# Side-chain recognition between a minibinder and a HEAT-repeat protein

The target was the MROH2B-like N-terminal HEAT-repeats domain-containing protein from Strongyloidea.

Target sequence: MKSIGAHQPNTLLTACHQYLLQNPKLSPPCKAFVLNAIDSVVSDTKIVNELDEQLVLLIINLATQEMTMTTKEADADWAESAKTVLVTLAKSRRFVSHVMDAVLQKFPPGLTTSPHRYIVLTMATVAEHNPLGLVPFLTDILSRTVPLLSHVRNDHLRSAWTRAICSFCECIRECETERPKEAEENDVEAGVVSKYEWGPSAERRDSEDVLKTSSDVRRDSEDVGNRAW

Starting binder sequence: MTLLEQLKQILIELFGDDEAAEGFLQAIDDGDDEKLDKYVEKLEEKYKDSPFGEEDVRLIRVMSELLRSPSFFERLEEAA

Here is the predicted structure of the unmutated complex.
């Protein structure tokens, strides 16, 4: 019984991906339902670690595209469901950079035009749930942000940017705080080769108390999404 | 632009026509925490009633806490 999802996660995700691609005129509630089914699969860490990378890249591109197609307040559940898929995948060390690359590709080519509001909210939410994974992207994000902010006139979009910038500032503060030592604890046997060593966090090693105080609840994002347009 | 300069420029872009925002940035440059607290309060009072004032106030507070230590940014950039 409990192995049904574990036996067929690649098949289920492939079917969901194809269904959304083949049916672009699905109602927003139906699109949200399929995206939520995708999220339920990728929320299982064991499944995510074993998924085919190319399939996950297709899911990332799909969710990003679906999210940026939203244009109205009535689309809020659809946009939120797409964002949730992206944020869930961005919690994984395997996929956070792929999510951020896809999100950054959605910045318009001009220097003074903001991306879709949900691109901004996705970056904010990734910063909240995986700050160390977001840090390598901050210089790029902020360099794109500075020239566009004076041109943001929509109150909801400005609010999204304000929230995102707060989250980015919190990521920066996390870099001064001692990183979790979980990898070092597991590596106390010293047999582990540290080829994934690089991280921005090597400078201060005071004990860290908590990185879990960031809310993994989507309340803030859902509320903003429901009021966005 | 350094990360610190980017954050200062962001504050200018979001709040920069405000005399209190200029005072905020000058207090940061002077290392004067008492003056900084004064301008933080002025900015908070001004923006608390804006359409999304809760987020504006939160950003003002977070920025003031982060920008008080410019040497932190130097260490961060060097360690990266």

All structures and outcomes described here were computed, and none was measured in an experiment.

## Helix 5 and the loop

The first design carried Phe73Met in binder helix 5 and was predicted to bind about as tightly as the starting binder. Phe73 had only grazed target Ile172, and methionine found no lasting contact. The binder shifted, bringing its Ala79 against target Trp198, which may have offset a small loss. The starting binder remained the parent sequence, the best so far and the basis for the next swap.

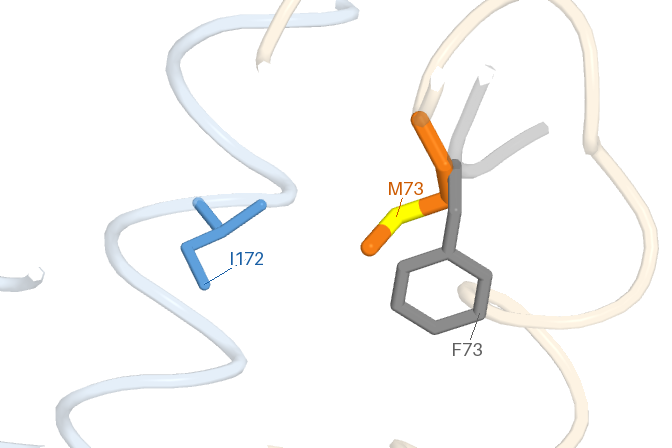
Phe73Met beside target Ile172, with the old side chain in gray, the new one in orange and target residues in blue. Here and below, any dashes link polar atoms that lie close in one sampled model; the description keeps to bonds found in a majority of the models.

Phe52His, in a binder loop, also left predicted binding essentially unchanged and was not kept. Histidine lay against target Asp155 and Ser159 just as phenylalanine had, suggesting that this polar patch accepted either flat ring.

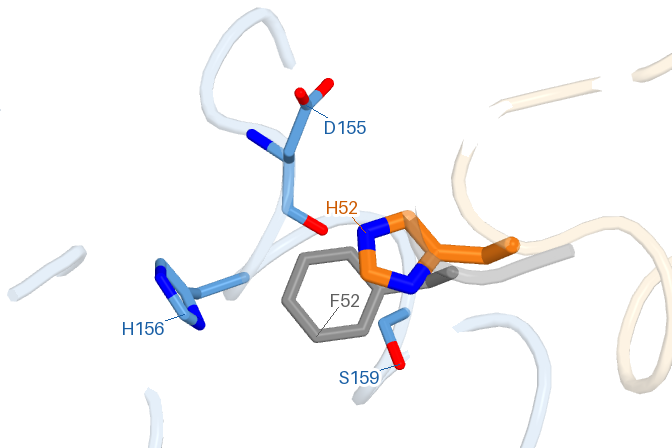
Phe52His near target Asp155, His156 and Ser159.

## Helices 1 and 4

With Phe15Val in helix 1, the binder was predicted to bind much more weakly, and no reliable bound arrangement emerged. Phe15 had merely brushed target Arg158, so direct contact explained little. The large ring may instead have supported the binder's own fold.

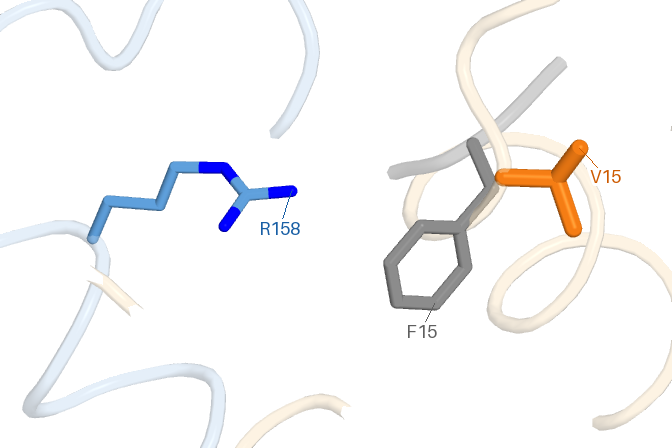
Phe15Val superimposed on the parent pose, near target Arg158.

The next design combined Asp56Glu and Leu59His in helix 4 and was predicted to bind far more weakly. In the parent sequence, Asp56 formed a salt bridge with target Arg158, while Leu59 nestled against target Thr162, Ile165 and Cys166. The variant could not be placed with confidence. Either the longer acid or a polar ring on that largely nonpolar surface could have been responsible.

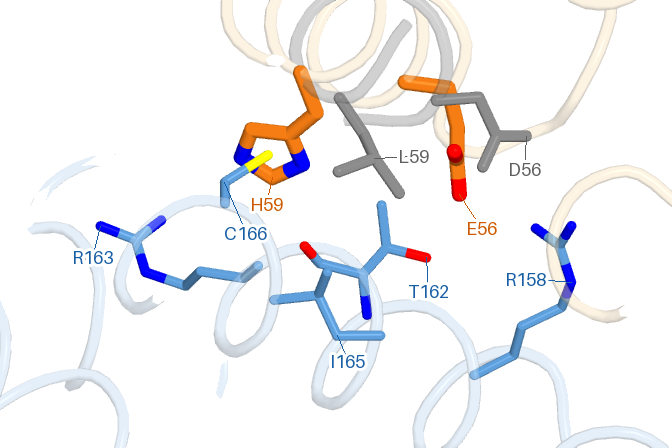
Asp56Glu and Leu59His superimposed on the parent pose, with target Arg158, Thr162, Ile165 and Cys166.

Glu65Lys reversed a charge on helix 4, and predicted binding stayed about the same. The salt bridge to target Arg173 gave way to simple packing against that residue. The ion pair apparently contributed little, as is common where water competes for charged groups. The parent sequence kept Glu65.

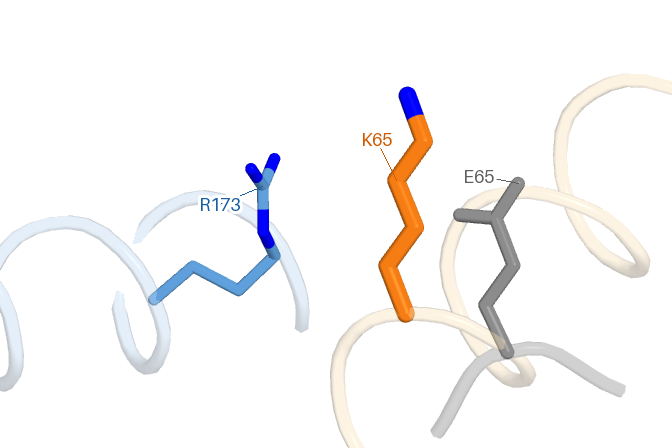
Glu65Lys beside target Arg173.

One residue along, Leu66Trp gave a design predicted to bind much more weakly. Leucine had rested on target Cys169 and Ile172, whereas tryptophan lay on Ile172 and Arg173. The binder moved, its Leu14 gaining packing against target Arg158 and its Leu3 losing Ile172. The indole was probably too bulky for the space leucine had filled.

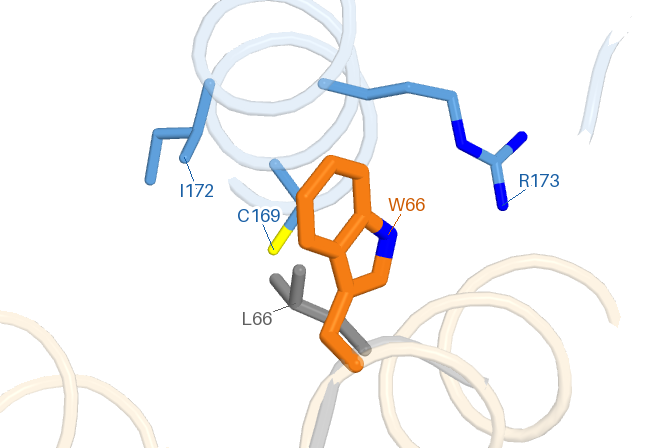
Leu66Trp with target Cys169, Ile172 and Arg173, the parent binder superimposed on the new pose.

Back in helix 1, the Leu7Lys design was predicted to bind far more weakly and had no dependable docked position. Leu7 had only lightly touched target Leu142, Cys169 and Ile172. These nonpolar neighbors offered no partner for a charge, so burying lysine was likely costly, and it may also have disturbed the binder's core.

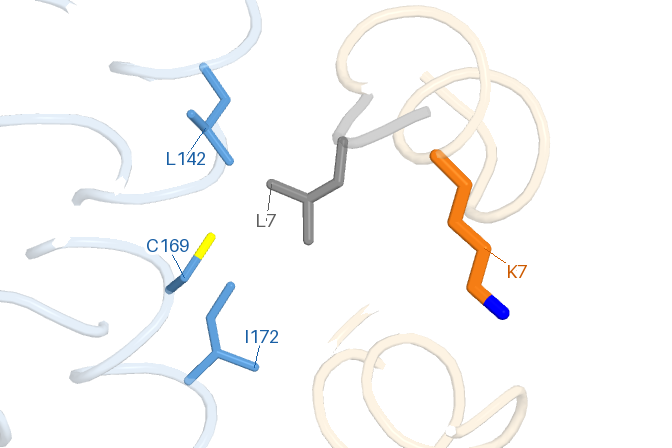
Leu7Lys superimposed on the parent pose, near target Leu142, Cys169 and Ile172.

## Around target Asp155 and Glu176

Pro51Val, in the loop, was predicted to bind more weakly. Proline's faint contact with target Asp155 disappeared, a loss that seemed too small to explain the result. Proline restricts the backbone and may have held the loop in a useful shape.

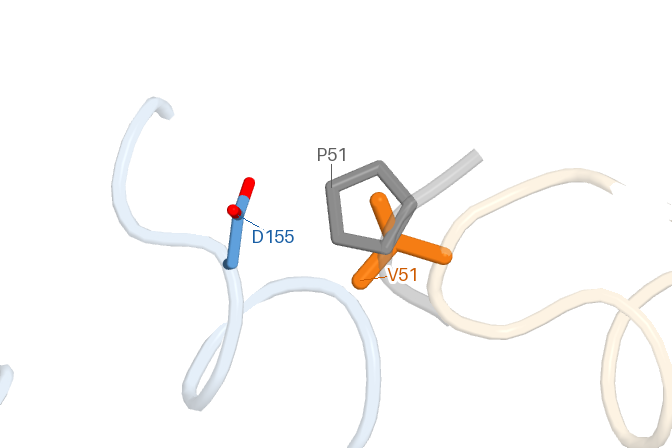
Pro51Val near target Asp155.

The design with Phe72His in helix 5 was predicted to bind more tightly. Phenylalanine had packed against target Ile172 and Glu176. Histidine gave up Ile172 but stayed against Glu176 and formed a hydrogen bond with it. A ring able to donate such a bond plausibly suited the acidic neighbor better. This design became the parent sequence.

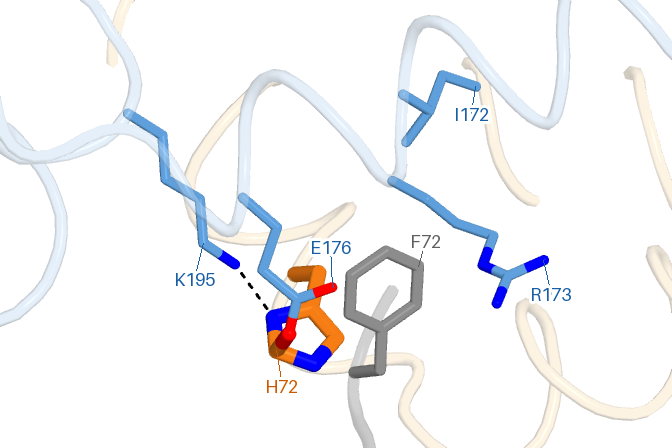
Phe72His with target Ile172, Arg173, Glu176 and Lys195.

## The surface around target Ile165 and Arg158

Together, Phe15Val and Leu59Gln were predicted to bind much more weakly than the new parent sequence. Val15 made no steady target contact, and Gln59 retained target Thr162 and Cys166 but lost Ile165. The binder shifted, breaking the salt bridge between its Asp56 and target Arg158. This design could not separate the effects of the two swaps.

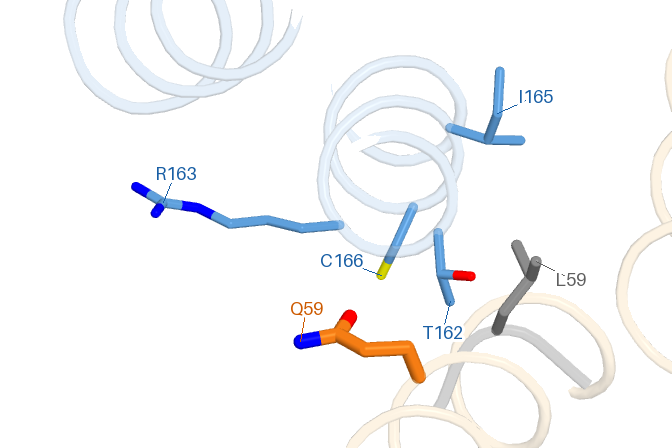
Leu59Gln, in the design also carrying Phe15Val, with target Thr162, Ile165 and Cys166.

Leu59Gln alone was likewise predicted to bind far more weakly, so this swap was sufficient for a large loss. Glutamine held on to target Cys166 but left Thr162 and Ile165. As the binder moved, the backbone hydrogen bond linking its Leu14 to target Arg158 also went. A polar amide was probably a poor substitute for leucine's close nonpolar fit.

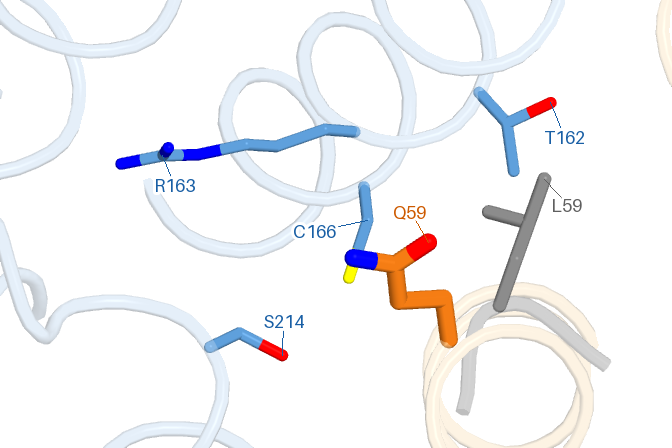
Leu59Gln with target Thr162, Arg163 and Cys166, the parent binder superimposed on the new pose.

Pairing Phe52Tyr with Leu59Phe yielded a design predicted to bind much more weakly. Tyr52 kept target Asp155 but exchanged Ser159 for Arg158. Phe59 kept target Ile165 and reached Cys169, leaving Thr162 and Cys166. New packing of binder Leu76 on target Val135 and Cys175 did not compensate. Position 59 may have required leucine's shape as well as its hydrophobicity, although the tyrosine could have contributed.

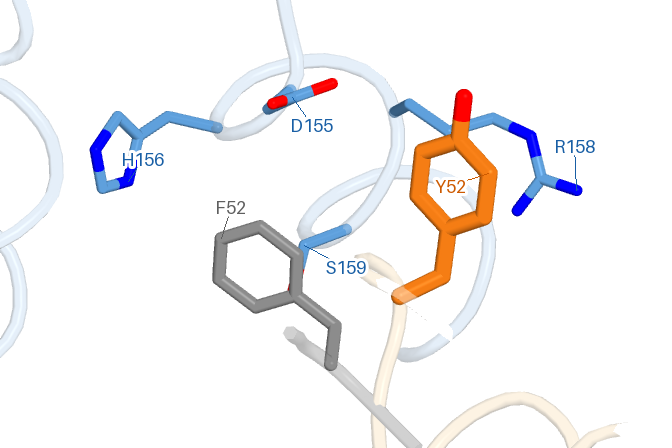
Phe52Tyr, in the design also carrying Leu59Phe, with target Asp155, Arg158 and Ser159.

The design bearing Phe15Leu and Glu74Met was predicted to bind more weakly. Leu15 lost the slight contact with target Arg158, and position 74 in helix 5 had no steady target partner before or after. Binder Leu14 gained packing on target Ile165. The result was consistent with a structural role for the Phe15 ring, but Glu74Met could not be excluded as a cause.

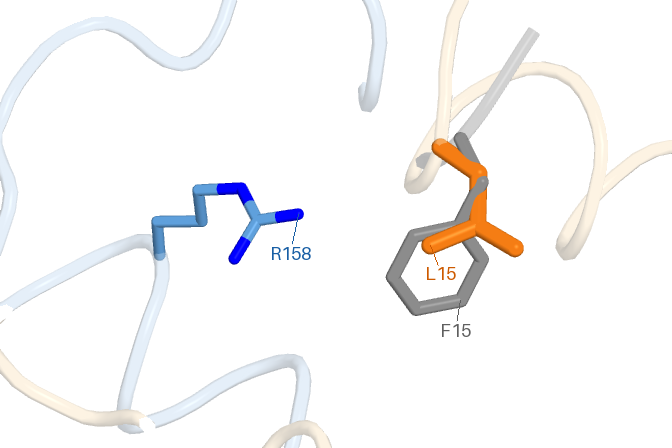
Phe15Leu, in the design also carrying Glu74Met, near target Arg158.

## Around target Ile172 and Leu142

With Glu65Ala and Leu66Phe, the binder was predicted to bind far more weakly. Alanine abandoned the salt bridge to target Arg173. Phe66 kept target Cys169 and Arg173 but lost Ile172, and binder Val62 came away from target Glu170. Since Glu65Lys had been tolerated and Leu66Trp had not, the aromatic ring was the likelier cause, though neither swap was tested alone.

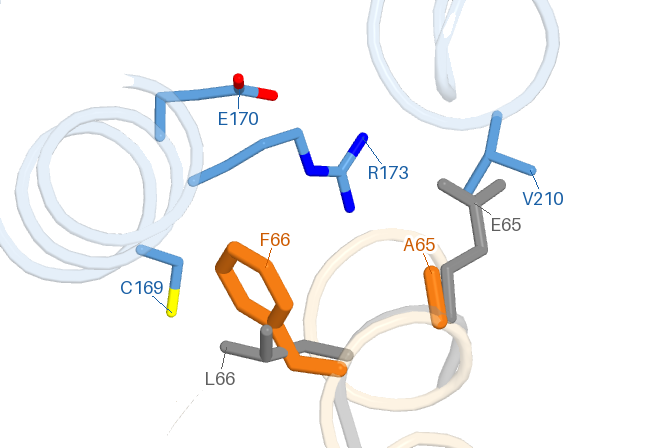
Glu65Ala and Leu66Phe with target Cys169, Glu170 and Arg173, the parent binder superimposed on the new pose.

Leu3Ile in helix 1 and Glu22Arg in helix 2 produced a design predicted to bind more tightly. Leu3 had packed against target Leu138, Leu142 and Ile172, whereas isoleucine retained only Leu142 in a shifted pose. Position 22 made no steady target contact with either charge. The contacts did not explain the gain, and neither swap could be credited alone. Both were kept.

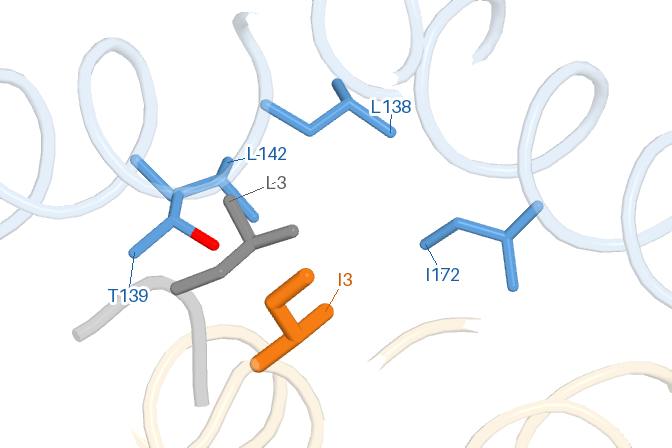
Leu3Ile, in the design also carrying Glu22Arg, with target Leu138, Leu142 and Ile172.

## The interface as a whole

The best design carried Leu3Ile, Glu22Arg and Phe72His. It was predicted to bind more tightly than the starting binder, with a confidently modelled interface.

Final binder sequence: MTILEQLKQILIELFGDDEAARGFLQAIDDGDDEKLDKYVEKLEEKYKDSPFGEEDVRLIRVMSELLRSPSHFERLEEAA

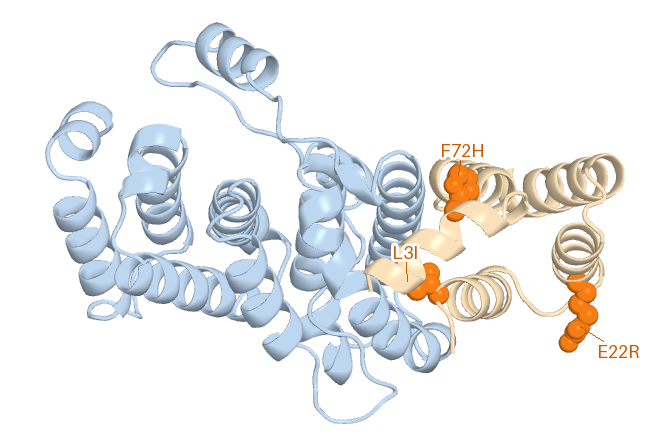
The final complex, with the target in pale blue, the binder in pale orange and side chains that differ from the start as orange spheres.

The predictions favored aliphatic side chains against the target's nonpolar helical surface. Binder Leu59 covered target Thr162, Ile165 and Cys166, and binder Leu66 lay against Cys169, Ile172 and Arg173. From binder helix 1, Ile3, Leu7, Ile10 and Leu14 extended this packing across target Leu142, Val146 and Leu149.

Polar partners bordered that surface. Target Arg158 engaged binder Asp56 and Leu14, and target Ser159 hydrogen-bonded to binder Glu55, though none of these binder residues was swapped alone. Histidine was favored at binder position 72 beside target Glu176, although the final model showed packing there without the hydrogen bond. Binder positions 52, 65 and 73 tolerated histidine, lysine and methionine, respectively.

The predictions also favored keeping binder Phe15 and Pro51 despite their sparse target contacts. They argued against a charge at position 7, a polar side chain at 59 and a bulky ring at 66, and less conclusively against a ring at 59.